Residue changes in a minibinder against orotate phosphoribosyltransferase

The target is orotate phosphoribosyltransferase from the Terrabacteria group.

Target sequence: MEDTLRSMVGVRRGHFRLESGHHGDLWLDLDSLFHRPVRLRPMVESLARRIAGHGADMVCGPLSGGAFVAQMVALELDIEFCHTERTEAPQGDGLYSARYRLPRGVSVRGRRVAVVDDVINAGSAVRSTLTALRTGQADPVAIGALLTLGTPASALAADQGIALEAVGRLDNTLWEPQDCPLCAAGEALQDLVVHDSDAG

Starting binder sequence: GLSPEQMRTVDVGASQMEEAIRENPDARDLSADQKVDIAVEDAILAQKDPAAGEAVLANRPEYKAALREELKRQLGIKD

The predicted pose of the binder on its target:
Amino acid sequence: MEDTLRSMVGVRRGHFRLESGHHGDLWLDLDSLFHRPVRLRPMVESLARRIAGHGADMVCGPLSGGAFVAQMVALELDIEFCHTERTEAPQGDGLYSARYRLPRGVSVRGRRVAVVDDVINAGSAVRSTLTALRTGQADPVAIGALLTLGTPASALAADQGIALEAVGRLDNTLWEPQDCPLCAAGEALQDLVVHDSDAG
Amino acid sequence: GLSPEQMRTVDVGASQMEEAIRENPDARDLSADQKVDIAVEDAILAQKDPAAGEAVLANRPEYKAALREELKRQLGIKD
Repeated sequence: MEDTLRSMVGVRRGHFRLESGHHGDLWLDLDSLFHRPVRLRPMVESLARRIAGHGADMVCGPLSGGAFVAQMVALELDIEFCHTERTEAPQGDGLYSARYRLPRGVSVRGRRVAVVDDVINAGSAVRSTLTALRTGQADPVAIGALLTLGTPASALAADQGIALEAVGRLDNTLWEPQDCPLCAAGEALQDLVVHDSDAG
Repeated sequence: GLSPEQMRTVDVGASQMEEAIRENPDARDLSADQKVDIAVEDAILAQKDPAAGEAVLANRPEYKAALREELKRQLGIKD
């Protein structure tokens, strides 16, 4: 399952400069994944089975990819689905992440909710979705993902006191340029566009 | 008093809670303590490096208490 997921996601190992200035060894291409949802079915079924033991009666995911996976999981479990929507970043000096909110007219009060994203890297969309759910008086009971990168998802789940369920995991290492082992080994650096706003 | 960075964090948390109450009827009957607790957590999560913000709050309980009091004031919560 994890190896199948890796082949479906455009995973490239190499030496990359991220927009943050860090060096990394991982690049993902997720665009094709959602164009053919039948290919996702085995992973969605696996994720749904992992989530089923936590007593959720609703699945919630941040738009876009998180909501797509969350809806498929809700279908597999025959339970309700909702999504969160990205809003403007809070006002200030530009240090704050965009927020996610429940749509108007959606009530999650009293629900036990599994929060699902397609890929969790830094986890900021999931964190904001958890806040939106708690503000609506829901009880988040699990975090789910097709894929987690590195350790932030595990740390978030532990901090929130809820389980993490992931179909696969990829190591994701970031280095300061002066500490980058790929630079020390003389590997050519590729300058690819990586947007901080895609950290979800 | 709060540092300028802490005041910006408070402003973000308060603004987000006020918006939530305006947009979500289920948020209107949160208890005062729930509103403040959610607003503090939202302010921490709004930072791009939330682990750093949490470490500051955990190691400086007087600042956390001051953040909570300022959030109560901005949210219009009476004792």

All structures and outcomes described here are computed predictions, and none has been tested by experiment.

Versus the starting binder, the design with A27M and L30K is probably the weaker binder. In the original binder loop, A27 grazes target T135 and L30 rests against target T135 and Q137. The variant cannot be placed reliably, so its contacts are unknown. Added bulk or charge may suit this patch poorly.

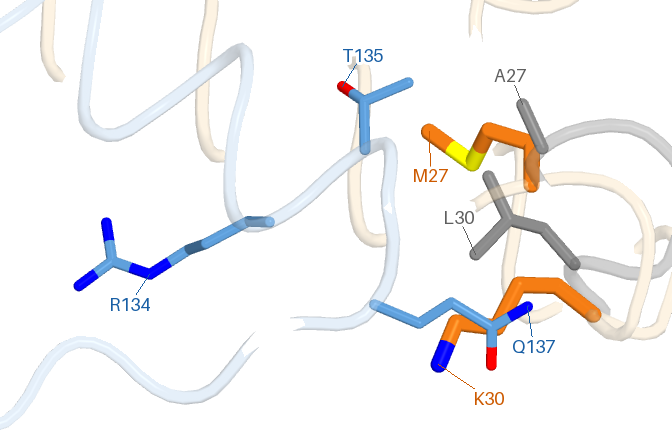
L30K and A27M are overlaid on the starting pose near target R134, T135 and Q137, with old side chains gray, new ones orange and target residues blue. The close-ups each come from a single predicted structure, whose polar contacts are dashed; the description keeps to bonds found in a majority of the models.

For Q16E with V40F, the predicted consequence is a large improvement in binding. Binder Q16 hydrogen-bonds to target R101, whereas E16 forms a salt bridge with it. Position 40 makes no steady target contact before or after, so the charge pair is the likelier cause, though neither change is tested alone. Elsewhere, binder D26 and D42 gain backbone hydrogen bonds to target R109 and R99, respectively, and binder I44 meets target R127, while binder E23 loses its salt bridge to target R104. This design becomes the current lead.

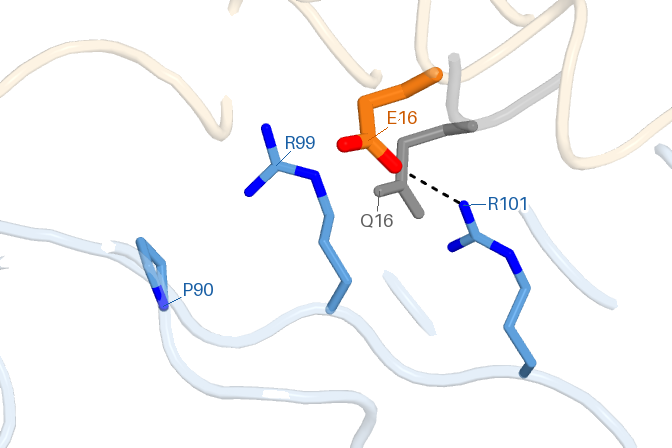
Q16E is shown with target P90, R99 and R101.

In terms of predicted binding, A20R with E23L is neither a gain nor a loss. Both first-helix positions previously lie at the fringe of the interface. Binder R20 now hydrogen-bonds to target S128 and the Y100 backbone and touches T131, while binder L23 lies against target R101. These added contacts bring no evident benefit, and the changes are not kept.

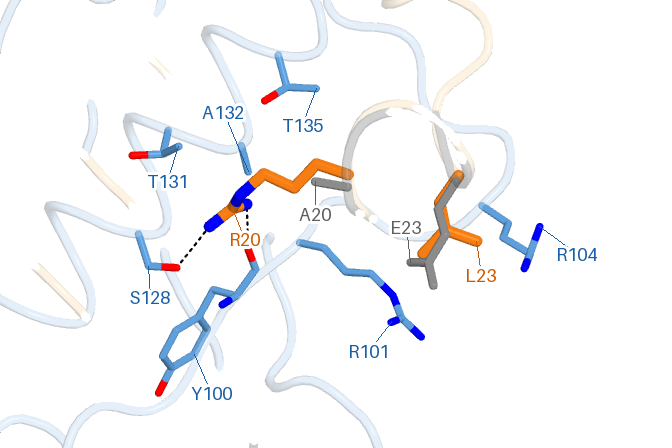
A20R and E23L are shown with target Y100, R101, R104, S128 and T131.

Given D49F and E54W, the design is expected to fall far short of the current lead in binding. In the lead, loop residue D49 touches target L95 and the like-charged E176, and E54 in the third helix forms a salt bridge with target R127. The variant has no dependable pose. Losing that bridge or accommodating two aromatic side chains could be responsible.

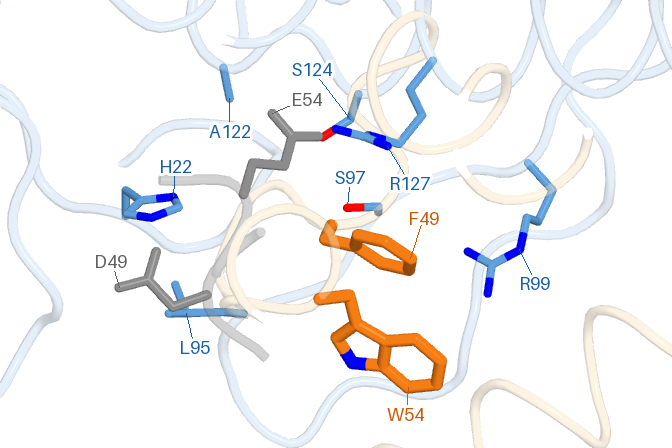
D49F and E54W are overlaid on the lead's pose near target L95, S97, R99 and R127.

The pairing of L45D and D49R counts as a heavy loss for modelled binding. Binder L45, in the second helix, nestles among target S97, R99, S124, R127 and S128. Aspartate hydrogen-bonds to S97 and pairs with R127 but covers less of this surface, suggesting that polar bonds do not replace leucine's packing. Binder R49 only skims target L95 and E176, and binder E41 loses its contacts with target T131 and Q160.

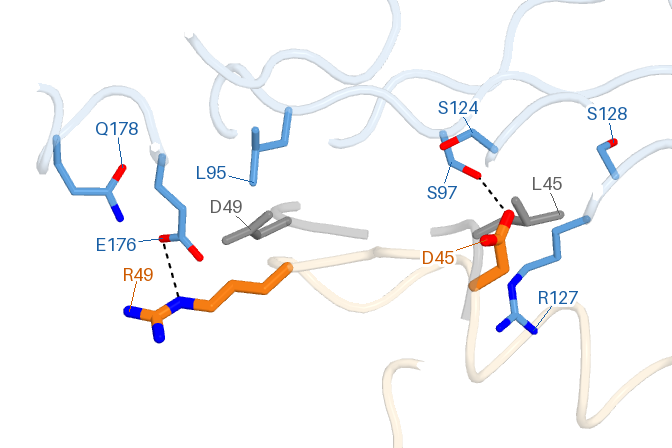
L45D and D49R are shown with target L95, S97, R127 and E176.

For the design with I44A and D49R, predicted affinity is far lower than the current lead's. Binder I44, in the second helix, leans on target R127, which alanine may be too short to reach. No reliable pose is available to confirm this. D49R also appears in the preceding design, so it could contribute to both losses.

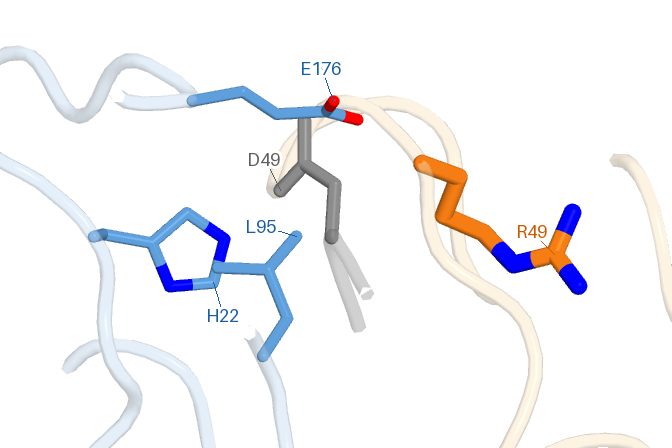
D49R is shown with target H22, L95 and E176.

Versus the current lead, the E16L and I38F design is probably a much weaker binder. Binder L16 trades the salt bridge with target R101 for packing against P90 and R99. In the second helix, binder F38 reaches target R134 as well as T135. The pose shifts, and binder E41 again parts from target T131 and Q160. The result fits a preference for an acid at position 16, although the larger ring at 38 may also matter.

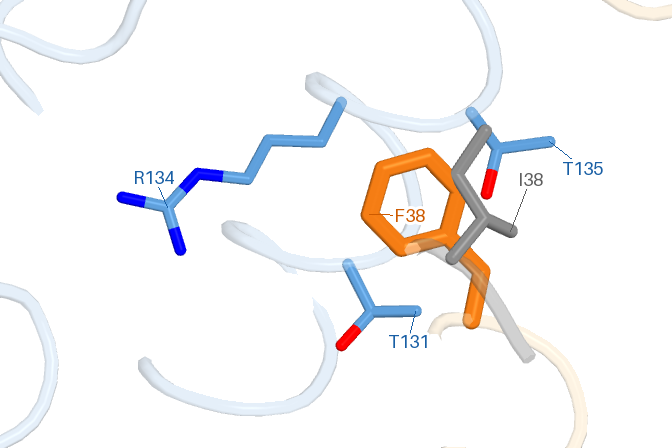
I38F is shown with target T131, R134 and T135.

With A27I and L30Q, computed binding worsens sharply. In the lead, A27 brushes target T135 and L30 lies against target Q137, but the variant's placement is uncertain. As with A27M and L30K, the alanine grows and the leucine turns polar, so the loop seems to need a small residue at 27, a nonpolar one at 30, or both.

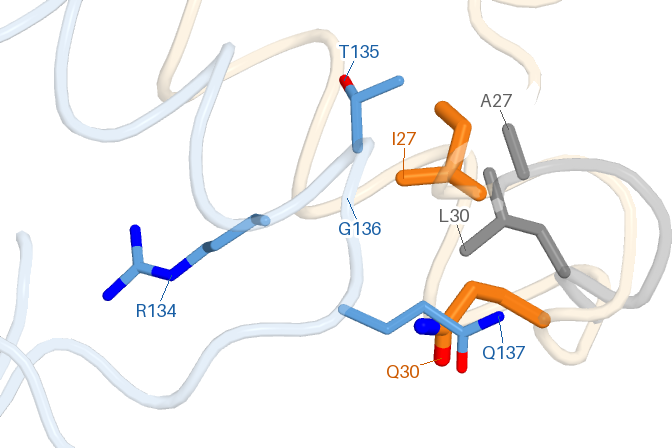
L30Q and A27I are overlaid on the lead's pose near target T135, G136 and Q137.

In terms of predicted binding, D29N with E54K is a long step backward. Binder loop residue D29 forms a salt bridge with target R109 and a hydrogen bond with Q137, whereas neutral N29 scarcely reaches Q137. Binder K54 finds a salt bridge with target D159 but puts a positive charge beside target R127, the former partner of E54. Both changes remove an acid from a target arginine, which plausibly explains the loss.

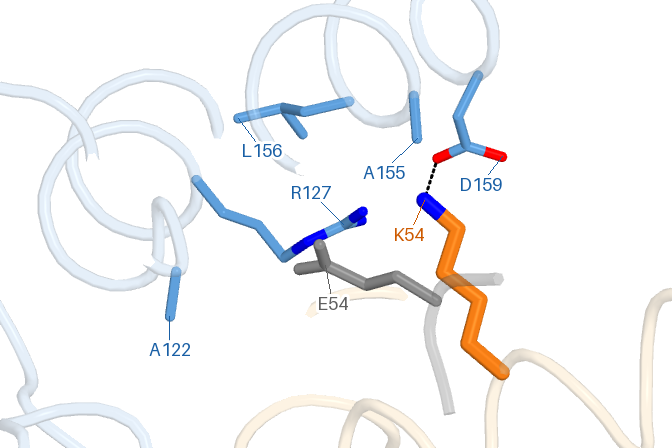
E54K is shown with target R127 and D159.

Given E41R and E54W, the design is expected to bind far less well than the current lead. Binder E41, in the second helix, pairs with target R127, touches T131 and hydrogen-bonds to Q160, despite the nearby acid D159. The variant yields no trustworthy pose, perhaps because target R127 loses its acidic partners at binder positions 41 and 54.

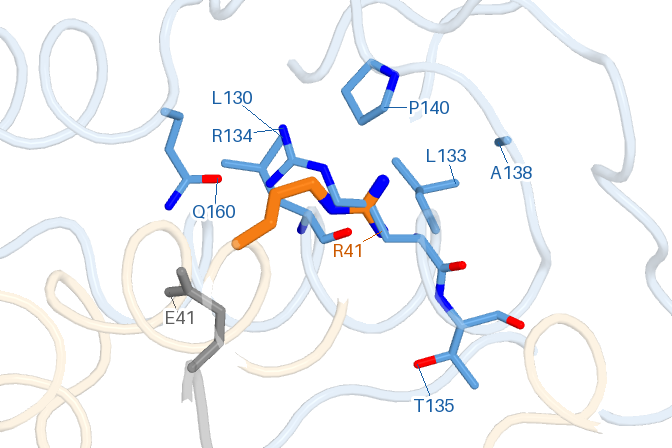
E41R is overlaid on the lead's pose near target L130, R134 and Q160.

The combination of D42Q and D49N is roughly neutral for modelled binding. In the second helix, binder Q42 gives up aspartate's salt bridge and backbone hydrogen bond to target R99 and settles against T131. Binder N49 replaces a like-charge approach to target E176 with a hydrogen bond. The effects may cancel, or both may be small. The lead is unchanged.

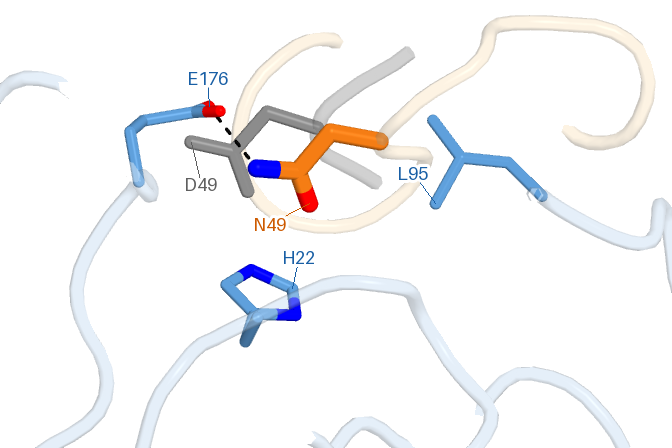
D49N is shown with target H22, L95 and E176.

For the design with K35M and D42F, predicted affinity is higher than the current lead's. Binder position 35 has no lasting target contact in either form. Binder F42 exchanges polar bonds to target R99 for packing against R99 and T131. An aromatic ring can lie favorably along an arginine, which may explain the gain, though K35M cannot be excluded. The pose shifts: binder V12 and E16 meet target Y96, E16 pairs with target R99, and binder L45 loses its backbone hydrogen bonds to target S97 and R99. Both changes are carried into the new lead.

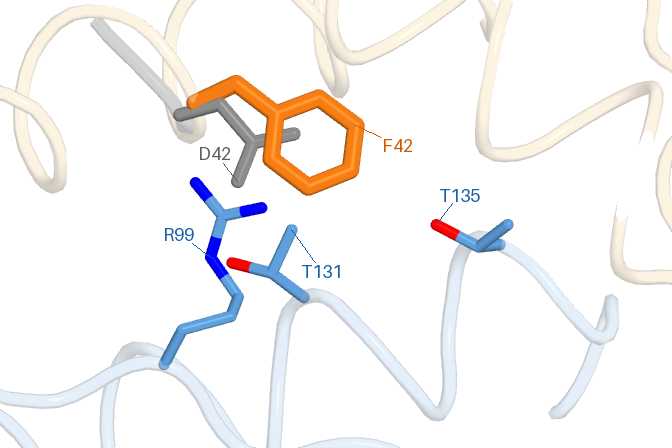
D42F is shown with target R99, T131 and T135.

Versus this lead, the A27N and E41Q design is probably far weaker at binding. Binder A27 now sits against target T135, where asparagine may be too large or too polar. Glutamine at binder position 41 keeps glutamate's shape but lacks the charge that pairs with target R127. Without a credible pose for the variant, both explanations remain inferences.

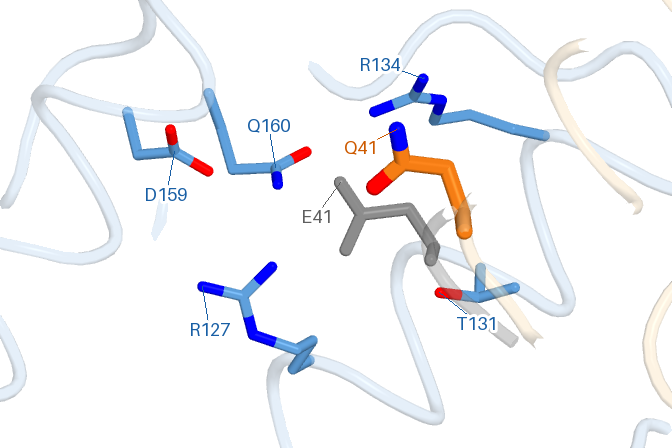
E41Q is overlaid on the lead's pose near target R127, T131, D159 and Q160.

For D26I with A46S, the computed consequence is much poorer binding. Binder loop residue D26 forms a salt bridge with target R109, hydrogen-bonds to S107, touches G136 and makes a backbone hydrogen bond with Q137. Isoleucine cannot supply the side-chain polar bonds, while serine adds polarity where binder A46 meets target Y96. The variant's position is unresolved, and either change could be at fault.

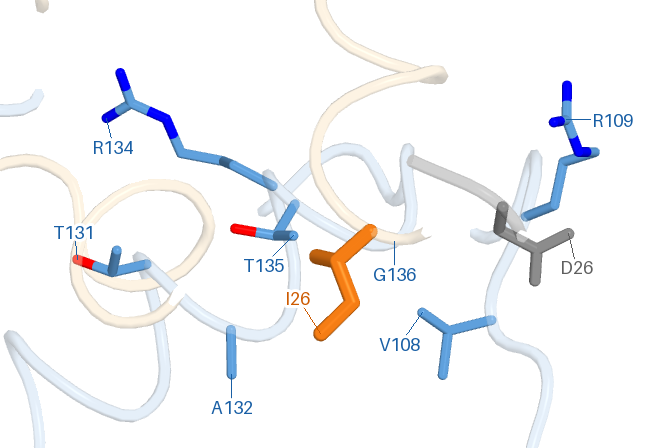
D26I is overlaid on the lead's pose near target V108, R109, T135 and G136.

In terms of predicted binding, D37V with I44N is a major setback. In the lead, D37 makes only glancing contact with target R134, and I44 lies along target R127. The variant cannot be positioned with confidence. Together with the I44A design, this suggests that position 44 needs a sizeable nonpolar side chain, although neither design isolates it.

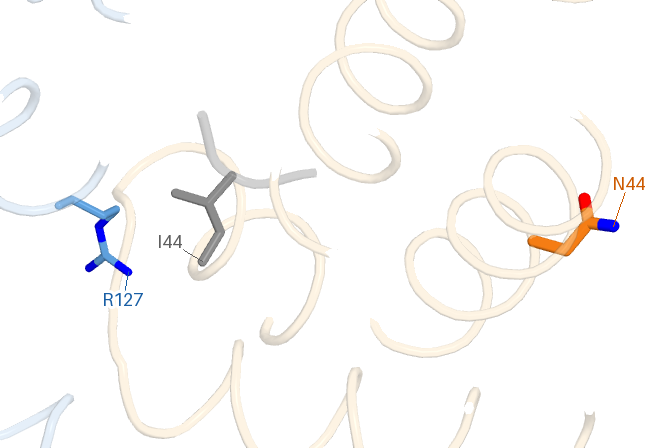
I44N is overlaid on the lead's pose beside target R127.

The best design overall carries Q16E, K35M, V40F and D42F. It is predicted to bind far better than the starting binder, and its interface is modelled with confidence.

Final binder sequence: GLSPEQMRTVDVGASEMEEAIRENPDARDLSADQMVDIAFEFAILAQKDPAAGEAVLANRPEYKAALREELKRQLGIKD

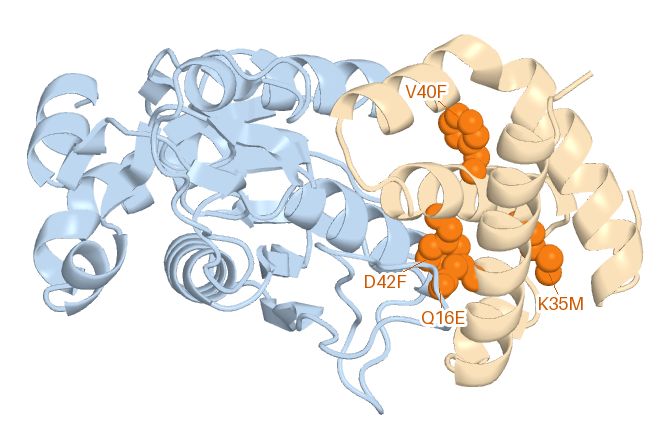
The final complex is shown with the target in pale blue, the binder in pale orange and the side chains that differ from the start as orange spheres.

The predictions favor a binder that meets this target's arginines with both acids and nonpolar packing. Among the acids, binder E16 pairs with target R99, binder E19 and E23 with target R101, binder D26 and D29 with target R109, and binder E41 with target R127. Binder R60 supplies the opposite charge for target D159. For packing, the predictions favor an aromatic residue at binder position 42 against target R99 and T131, and large aliphatic residues at 44 and 45 against target R127. Binder V12 and A46 cover target Y96, while a small A27 and nonpolar L30 and I38 line the target's R134, T135 and Q137 patch.

Because every change comes paired with another, rules for single positions are tentative. The predictions argue against removing the acids at binder positions 16, 26, 29, 41 and 54, enlarging 27, making 30, 44 or 45 polar, or placing a bulky residue at 49.